User: How does this 94-residue minibinder sit on its target, a VapC family toxin of a type II toxin-antitoxin system from a Chloroflexota bacterium?

Target: MSDSLHRISVDTNVVSAIVRENEYGASYLQLLDGFTPALTYFVRGELAAARWNRPRQTRLDALLAEYRYLPDPNERTIEAFVRVTAAATSLGFGAAIGTDLWILAQTNALGLPLMSHDSNAIRTAERAGIAYFTLNRRALAQIEQDRAALT

Starting binder: SEIEEKIEFLEEAQKVLMEEYKKLEEKEKKSKKGKLTEKEEEYLFTIVVNKVFERLLLEKGLKKLAKKFTDSISKLESENPEISEAVKKKLSKQ

Computed backbone of the complex, before any changes:
């Protein structure tokens, strides 16, 4: 029953990196060993809409057999969406960040950390107080600049 | 309590990675000798990631899990011998 209480919300780009076997995808896969990887409703949609060749589809299916689906979005997700939108706006993104706001909102509403390789999503997560993990070096460098700009 | 522990580990790992990446960027900006190429930098970044996790897992007594990162470091070094040599040479000398 318990998801090990070590759930981590995994963004589409991390799943994609693992499936495509990118240089950092193997690292994400290893790092997920020890967490319960979980998918927001919106990441599920993005993965379902993606077009995969057969080897990649096979890898995706095998990978997702170990993943959990997070509870469906609800009113708390909308409340979180307001907060993450404010964070994105303060970073200058406006509404252009798109579906990432909903992924962040569902993650935030459930109090979970986010694993993502998207720089704007990670910067927004940091600003919104969402625990995050990324191997994206440029995102981490930009977070240092974002923090300095606030002070 | 268990979820708090995992969140704390994630936050610690992220902080250490951020510090290490900043050091790498500062070295690159200030270095006039022994500059890392883009490929050497990405290699070093990958090695640093694995070393950070190896260290943190060993600190928590998780030897078997830490060994996965030890083995990954060894594999990366063996698969990239020219880059590994160049990075070691540039970083070992003062």
């Amino acid at each position: 029953m318990s998801d090990s209480l070590h759930r981590i919300s995994v963004d589409t780009n991390v799943v994609s990196a693992i499936v495509r076997e990118n240089e950092y995808g193997a690292s994400y896969l290893q790092l997920l060993d020890g967490f319960t990887p979980a998918l927001t409703y919106f990441v599920r949609g993005e993965l379902a809409a993606a077009r995969w060749n057969r080897p990649r589809q096979t890898r995706l299916d095998a990978l997702l057999a170990e993943y959990r689906y997070l509870p469906d979005p609800n009113e708390r997700t909308i409340e979180a969406f307001v907060r993450v939108t404010a964070a994105a706006t303060s970073l200058g993104f406006g509404a252009a960040i798109g579906t990432d706001l909903w992924i962040l909102a569902q993650t935030n509403a459930l109090g979970l950390p986010l694993m993502s390789h998207d720089s704007n999503a990670i910067r927004t997560a940091e600003r919104a107080g969402i625990a995050y993990f990324t191997l994206n070096r440029r995102a981490l460098a930009q977070i240092e600049q974002d923090r300095a700009a606030l002070t | 309590s268990e979820i708090e522990e995992k969140i704390e580990f994630l936050e610690e790992a992220q902080k250490v990675l951020m510090e290490e990446y900043k050091k790498l960027e500062e070295k690159e900006k200030k270095s006039k000798k022994g500059k890392l190429t883009e490929k050497e930098e990405e290699y070093l970044f990958t090695i640093v990631v694995n070393k950070v996790f190896e260290r943190l897992l060993l600190e928590k007594g998780l030897k078997k899990l830490a060994k996965k990162f030890t083995d990954s470091i060894s594999k990366l070094e063996s698969e990239n011998p020219e880059i590994s040599e160049a990075v070691k040479k540039k970083l070992s000398k003062q």

Model: All structures and verdicts on binding here are computed, not measured. The binder uses three helices. Its first runs from the target's L5, H6 and F35 past F133 to L140 and R137. Its second covers target L31, L135 and R137, and its third meets target Q30, L31 and D33. Swaps and residues not marked as the target's belong to the binder.

User: What do Q14R and V49R do?

Model: Q14 lies against target Y132, F133 and L140 and hydrogen-bonds to the T134 backbone, while V49 touches target L135. The design underperforms the start in silico. The model cannot place it reliably, perhaps because long, charged arginines suit this largely nonpolar patch poorly.

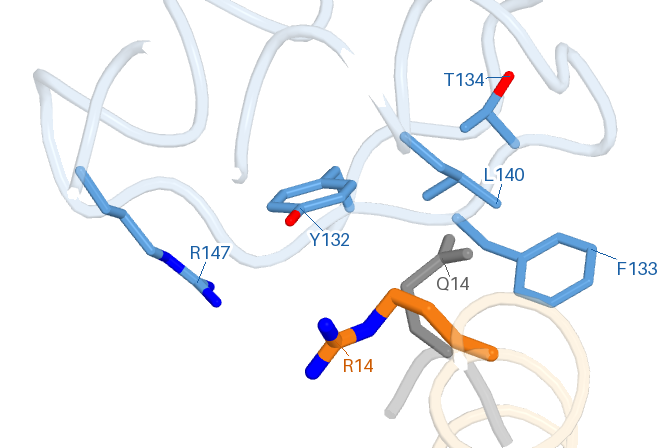
Q14R near target Y132, F133, T134 and L140, with the old side chain gray, the new one orange and target residues blue. Dashes in these pictures mark polar contacts in a single prediction; the description keeps to bonds found in a majority of the models.

User: What about Q14R with I3M and K68R?

Model: I3 touches target L5, and K68 forms a salt bridge with target D33 and a backbone hydrogen bond to Q30. Predicted binding is reduced, again with an uncertain pose. Q14R is the shared suspect, though it is never tested alone.

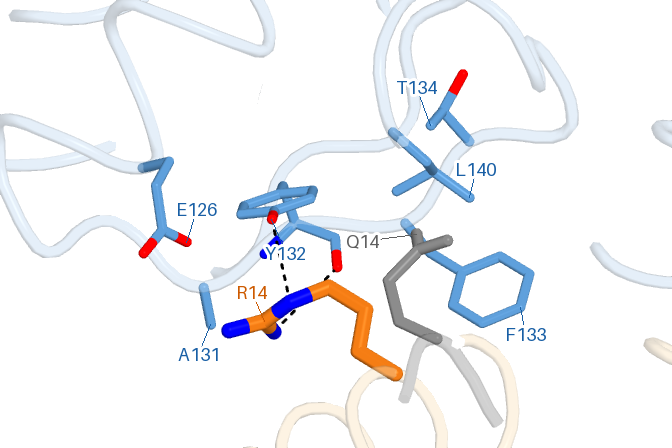
Q14R beside target Y132, F133, T134 and L140.

User: And Y21F with F45D?

Model: Y21 rests on target R137 and L140, and F45 on target L135 and R137. This design outperforms the start by a wide margin in silico and becomes the best design so far. F21 keeps both contacts without the hydroxyl, and D45 makes a salt bridge to target R137. Pairing that positive charge plausibly helps, but the swaps share the credit.

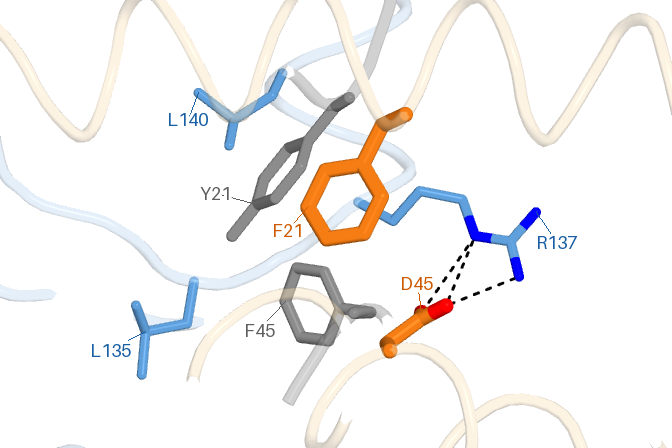
Y21F and F45D with target L135, R137 and L140.

User: Building on that, what happens with L17A and E42K?

Model: Here L17 touches target L140, and E42 touches target Y24. The pair is predicted to be very harmful. K42 gains a salt bridge to target E23, but A17 loses steady contact. The missing nonpolar bulk may outweigh the new charge pair.

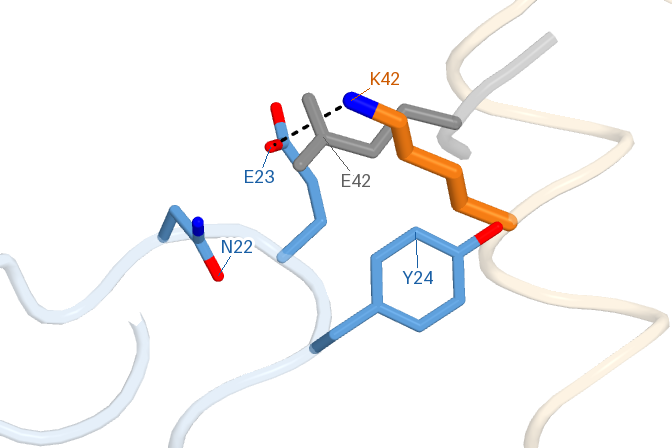
E42K beside target N22, E23 and Y24.

User: How do Q14M and F53M fare?

Model: Q14 now hydrogen-bonds to the backbones of target Y132 and T134, and F53 sits on target L31. The design ranks worse than the best design so far. M53 still reaches target L31, and M14 touches target F133 and T134. Methionine cannot replace the amide's hydrogen bonds, a likely cost.

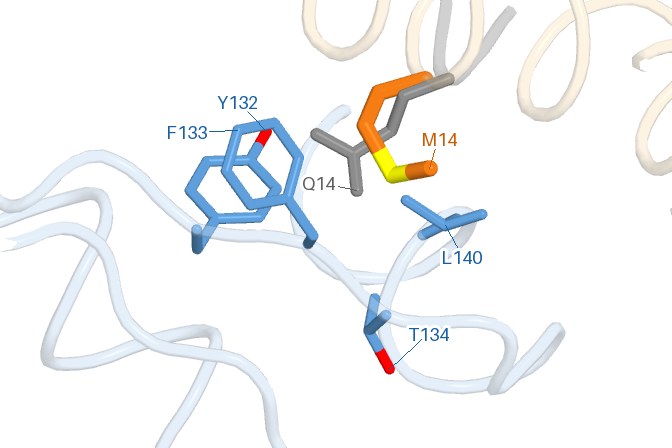
Q14M among target Y132, F133, T134 and L140.

User: What about F21Y, E28I and D45Y?

Model: F21 contacts target R137 and L140, while E28 and D45 each form a salt bridge with that arginine. By the model, this design is less likely to bind. The pose shifts, Y21 loses target L140, and I28 makes no lasting contact. Y45 hydrogen-bonds to the target's L135 backbone, which probably cannot repay two lost salt bridges.

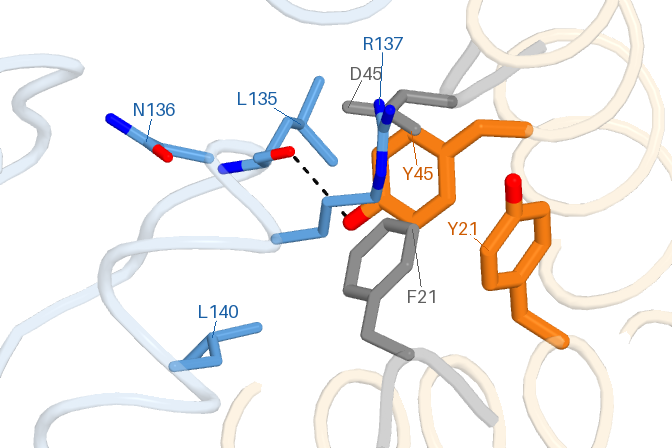
D45Y and F21Y near target L135, R137 and L140.

User: And D45A with V49I?

Model: D45 pairs with target R137, and V49 touches target L135. Predicted binding is reduced. I49 keeps its contact, but A45 merely touches the arginine, and E41 loses its salt bridge there too. Weaker charge pairing is the likelier cause.

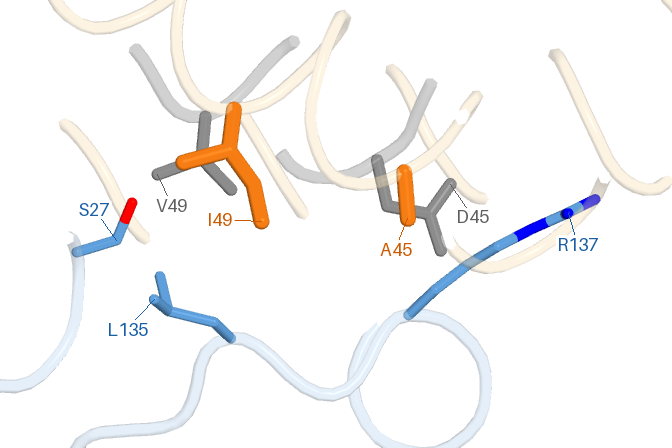
V49I and D45A with target S27, L135 and R137.

User: What comes of E4M, K6M and S72T?

Model: E4 has no steady partner. K6 touches target F35 and hydrogen-bonds to the L31 and D33 backbones, and S72 only grazes target Q30. Predicted binding is essentially unchanged, and the swaps are not kept. M4 stays unengaged, M6 retains only target F35, and T72 hydrogen-bonds to target Q30, so gains and losses may cancel.

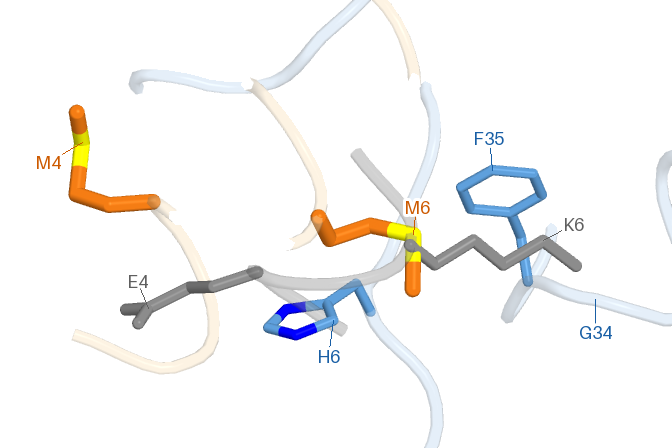
K6M and E4M with target H6, G34 and F35, the old binder laid onto the new pose.

User: How about L24Y, E41D and S72G?

Model: L24 and E41 both lie against target R137, E41 with a salt bridge, and S72 brushes target Q30. The design ranks far worse. Y24 and G72 of the binder make no steady contact, and D41 keeps the bridge without the close fit. Looser enclosure of the arginine may matter, and glycine can also weaken a helix.

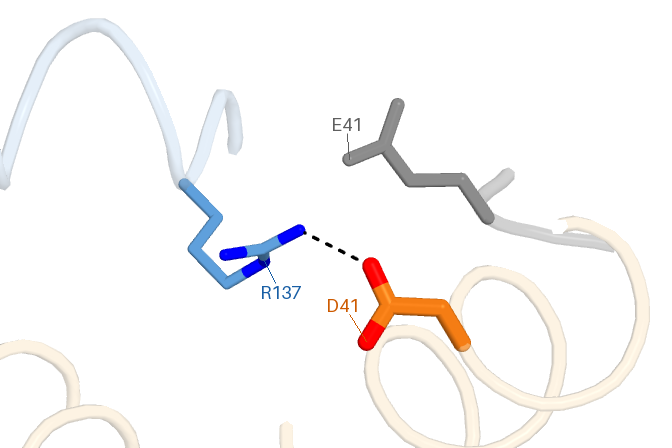
E41D beside target R137.

User: What do S1Y and L17G do?

Model: S1 has no regular contact, while L17 rests on target L140. The design underperforms badly in silico, and no dependable pose emerges. This second costly design with a smaller residue 17 suggests that the leucine's bulk matters, although glycine may also loosen the first helix.

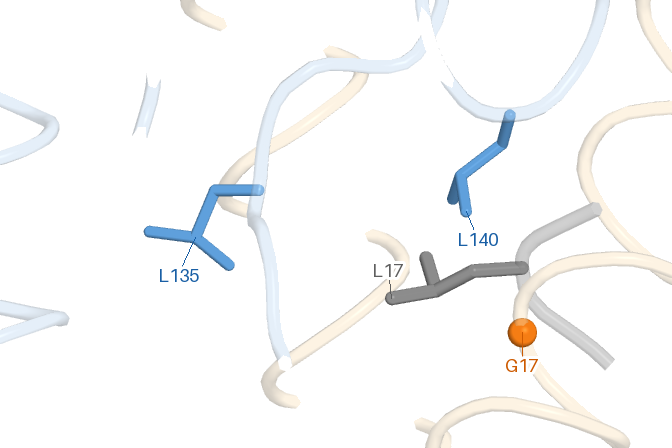
L17G near target L135 and L140.

User: And Q14M with D45K?

Model: Q14 bonds to the target's Y132 and T134 backbones, and D45 pairs with target R137. The model makes this design much less likely to bind. Its placement is uncertain, but the swaps would remove those hydrogen bonds and set a positive charge near the arginine.

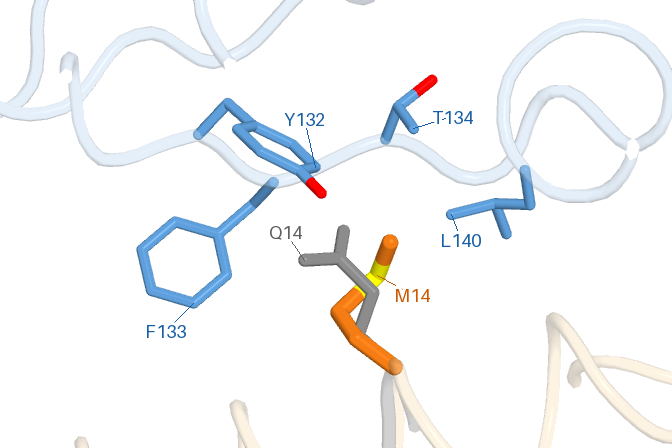
Q14M with target Y132, F133, T134 and L140, the variant laid onto the earlier design's pose.

User: What about V49I with L65D?

Model: V49 touches target L135, and L65 has no steady target contact. The pair is predicted to be helpful, giving a new best design so far. I49 spans target Y24 and L135, D45 gains a hydrogen bond to that tyrosine, and E42 gains one to the target's E23 backbone. D65 stays off the target. Isoleucine's extra carbon plausibly improves the fit, though it brought no net gain alongside D45A, and L65D could act indirectly.

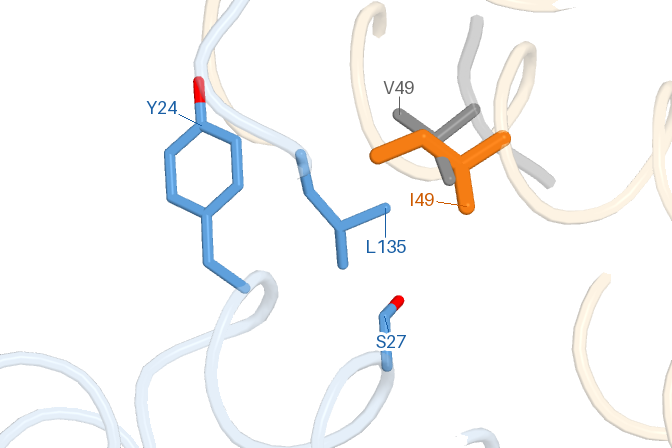
V49I among target Y24, S27 and L135.

User: From there, how do K6R, E11V and K75R fare?

Model: K6 now touches target H6 and bonds to the G34 backbone. E11 skims target F133, and K75 has no steady partner. Predicted binding is improved, and all three swaps enter the best design so far. R6 bonds to the target's D33 backbone and lies against G34, V11 makes no lasting contact, and R75 forms a salt bridge with target E23. That added charge pair is a plausible contributor.

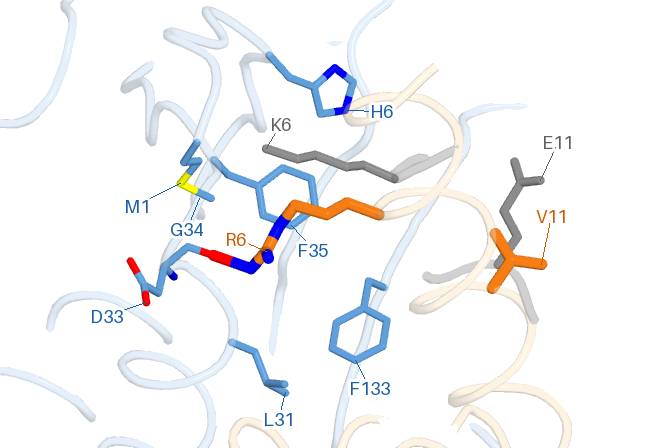
K6R and E11V near target H6, D33, G34, F35 and F133.

User: What happens with E41D and I49V?

Model: E41 bridges to both target R137 and R138, and I49 contacts target Y24 and L135. The design ranks far worse than the best design so far. D41 reaches only target R137, V49 only target L135, and E42 loses target E23. Each swap removes one carbon, so reach seems important at one or both positions.

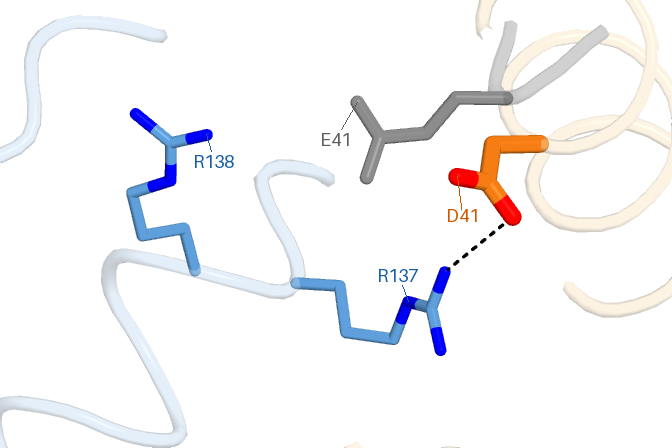
E41D with target R137 and R138.

User: And T46Y, N50Y and F53Y?

Model: T46 sits on target E23 and Y24, N50 lightly touches target S27 and Q30, and F53 meets target L31. Together they are predicted to be very harmful. Y46 and Y53 keep those partners and Y50 hydrogen-bonds to target E23, yet Q14 loses its hold on target Y132 and L140. The added bulk may pry the first helix away.

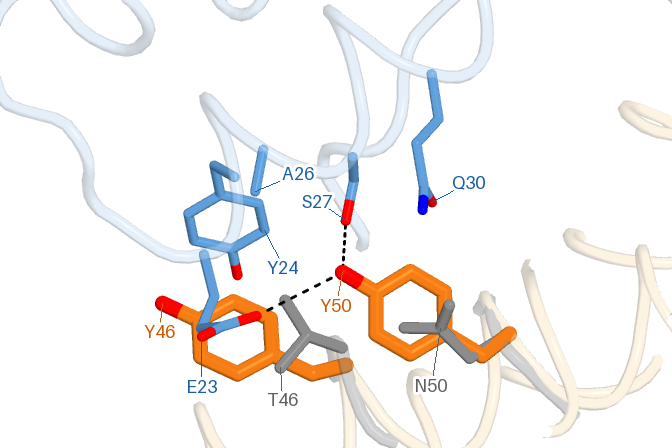
T46Y and N50Y near target E23, Y24, S27 and Q30.

User: What about N50Y with L57A?

Model: N50 grazes target S27 and Q30, and L57 has no steady contact. These swaps are predicted to be harmless, ranking about level, and are not carried forward. Y50 hydrogen-bonds to both target residues and A57 stays clear, but L17 loses target L135 and M18 loses target E144. Tyrosine appears tolerable here, with its new bonds perhaps offset elsewhere.

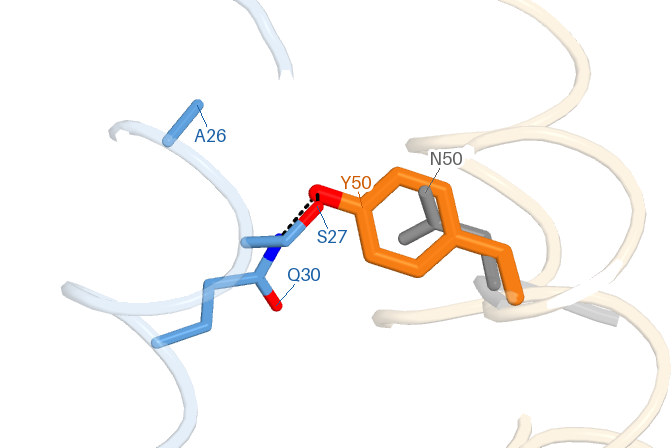
N50Y beside target A26, S27 and Q30.

User: How do T46Y and S72R do?

Model: T46 contacts target E23 and Y24, and S72 hydrogen-bonds to target Q30. The design underperforms in silico. Both replacements keep those contacts, but Q14 loses its bond to target Y132 and E41 its bridge to target R138. Both designs with T46Y lose that Q14 bond, hinting that the ring disturbs the binder's seating.

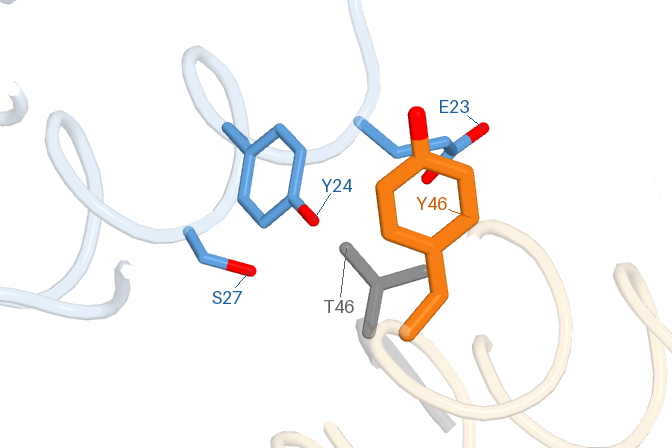
T46Y with target E23, Y24 and S27.

User: Which design is best overall?

Model: The one carrying K6R, E11V, Y21F, F45D, V49I, L65D and K75R. It ranks far better than the start, with a confidently predicted interface.

Final binder: SEIEERIEFLVEAQKVLMEEFKKLEEKEKKSKKGKLTEKEEEYLDTIVINKVFERLLLEKGLKKDAKKFTDSISRLESENPEISEAVKKKLSKQ

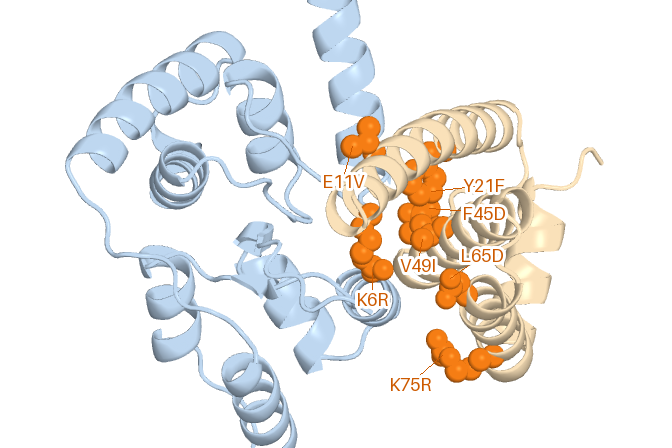
The final complex, with the target pale blue, the binder pale orange and side chains that differ from the start as orange spheres.

User: What does this target want from a binder?

Model: The predictions favor acids around target R137, supplied by E25, E28, D45 and E41, the last long enough to reach target R138 too. They favor nonpolar side chains at L10, L17, M18 and F21 along the target's F133, L135 and L140, with isoleucine at 49 spanning target Y24 and L135. Glutamine at 14 suits the exposed backbone of target Y132 and T134. At the edges, R75 and K68 pair with target E23 and D33, R6 bonds to the target's backbone, and F53 and F69 cover target L31.

The predictions argue against replacing Q14 with arginine or methionine, shrinking L17, shortening E41, removing the acid at 45, or putting arginine at 49 or tyrosine at 46. Every design changes several residues at once, so these preferences remain inferences.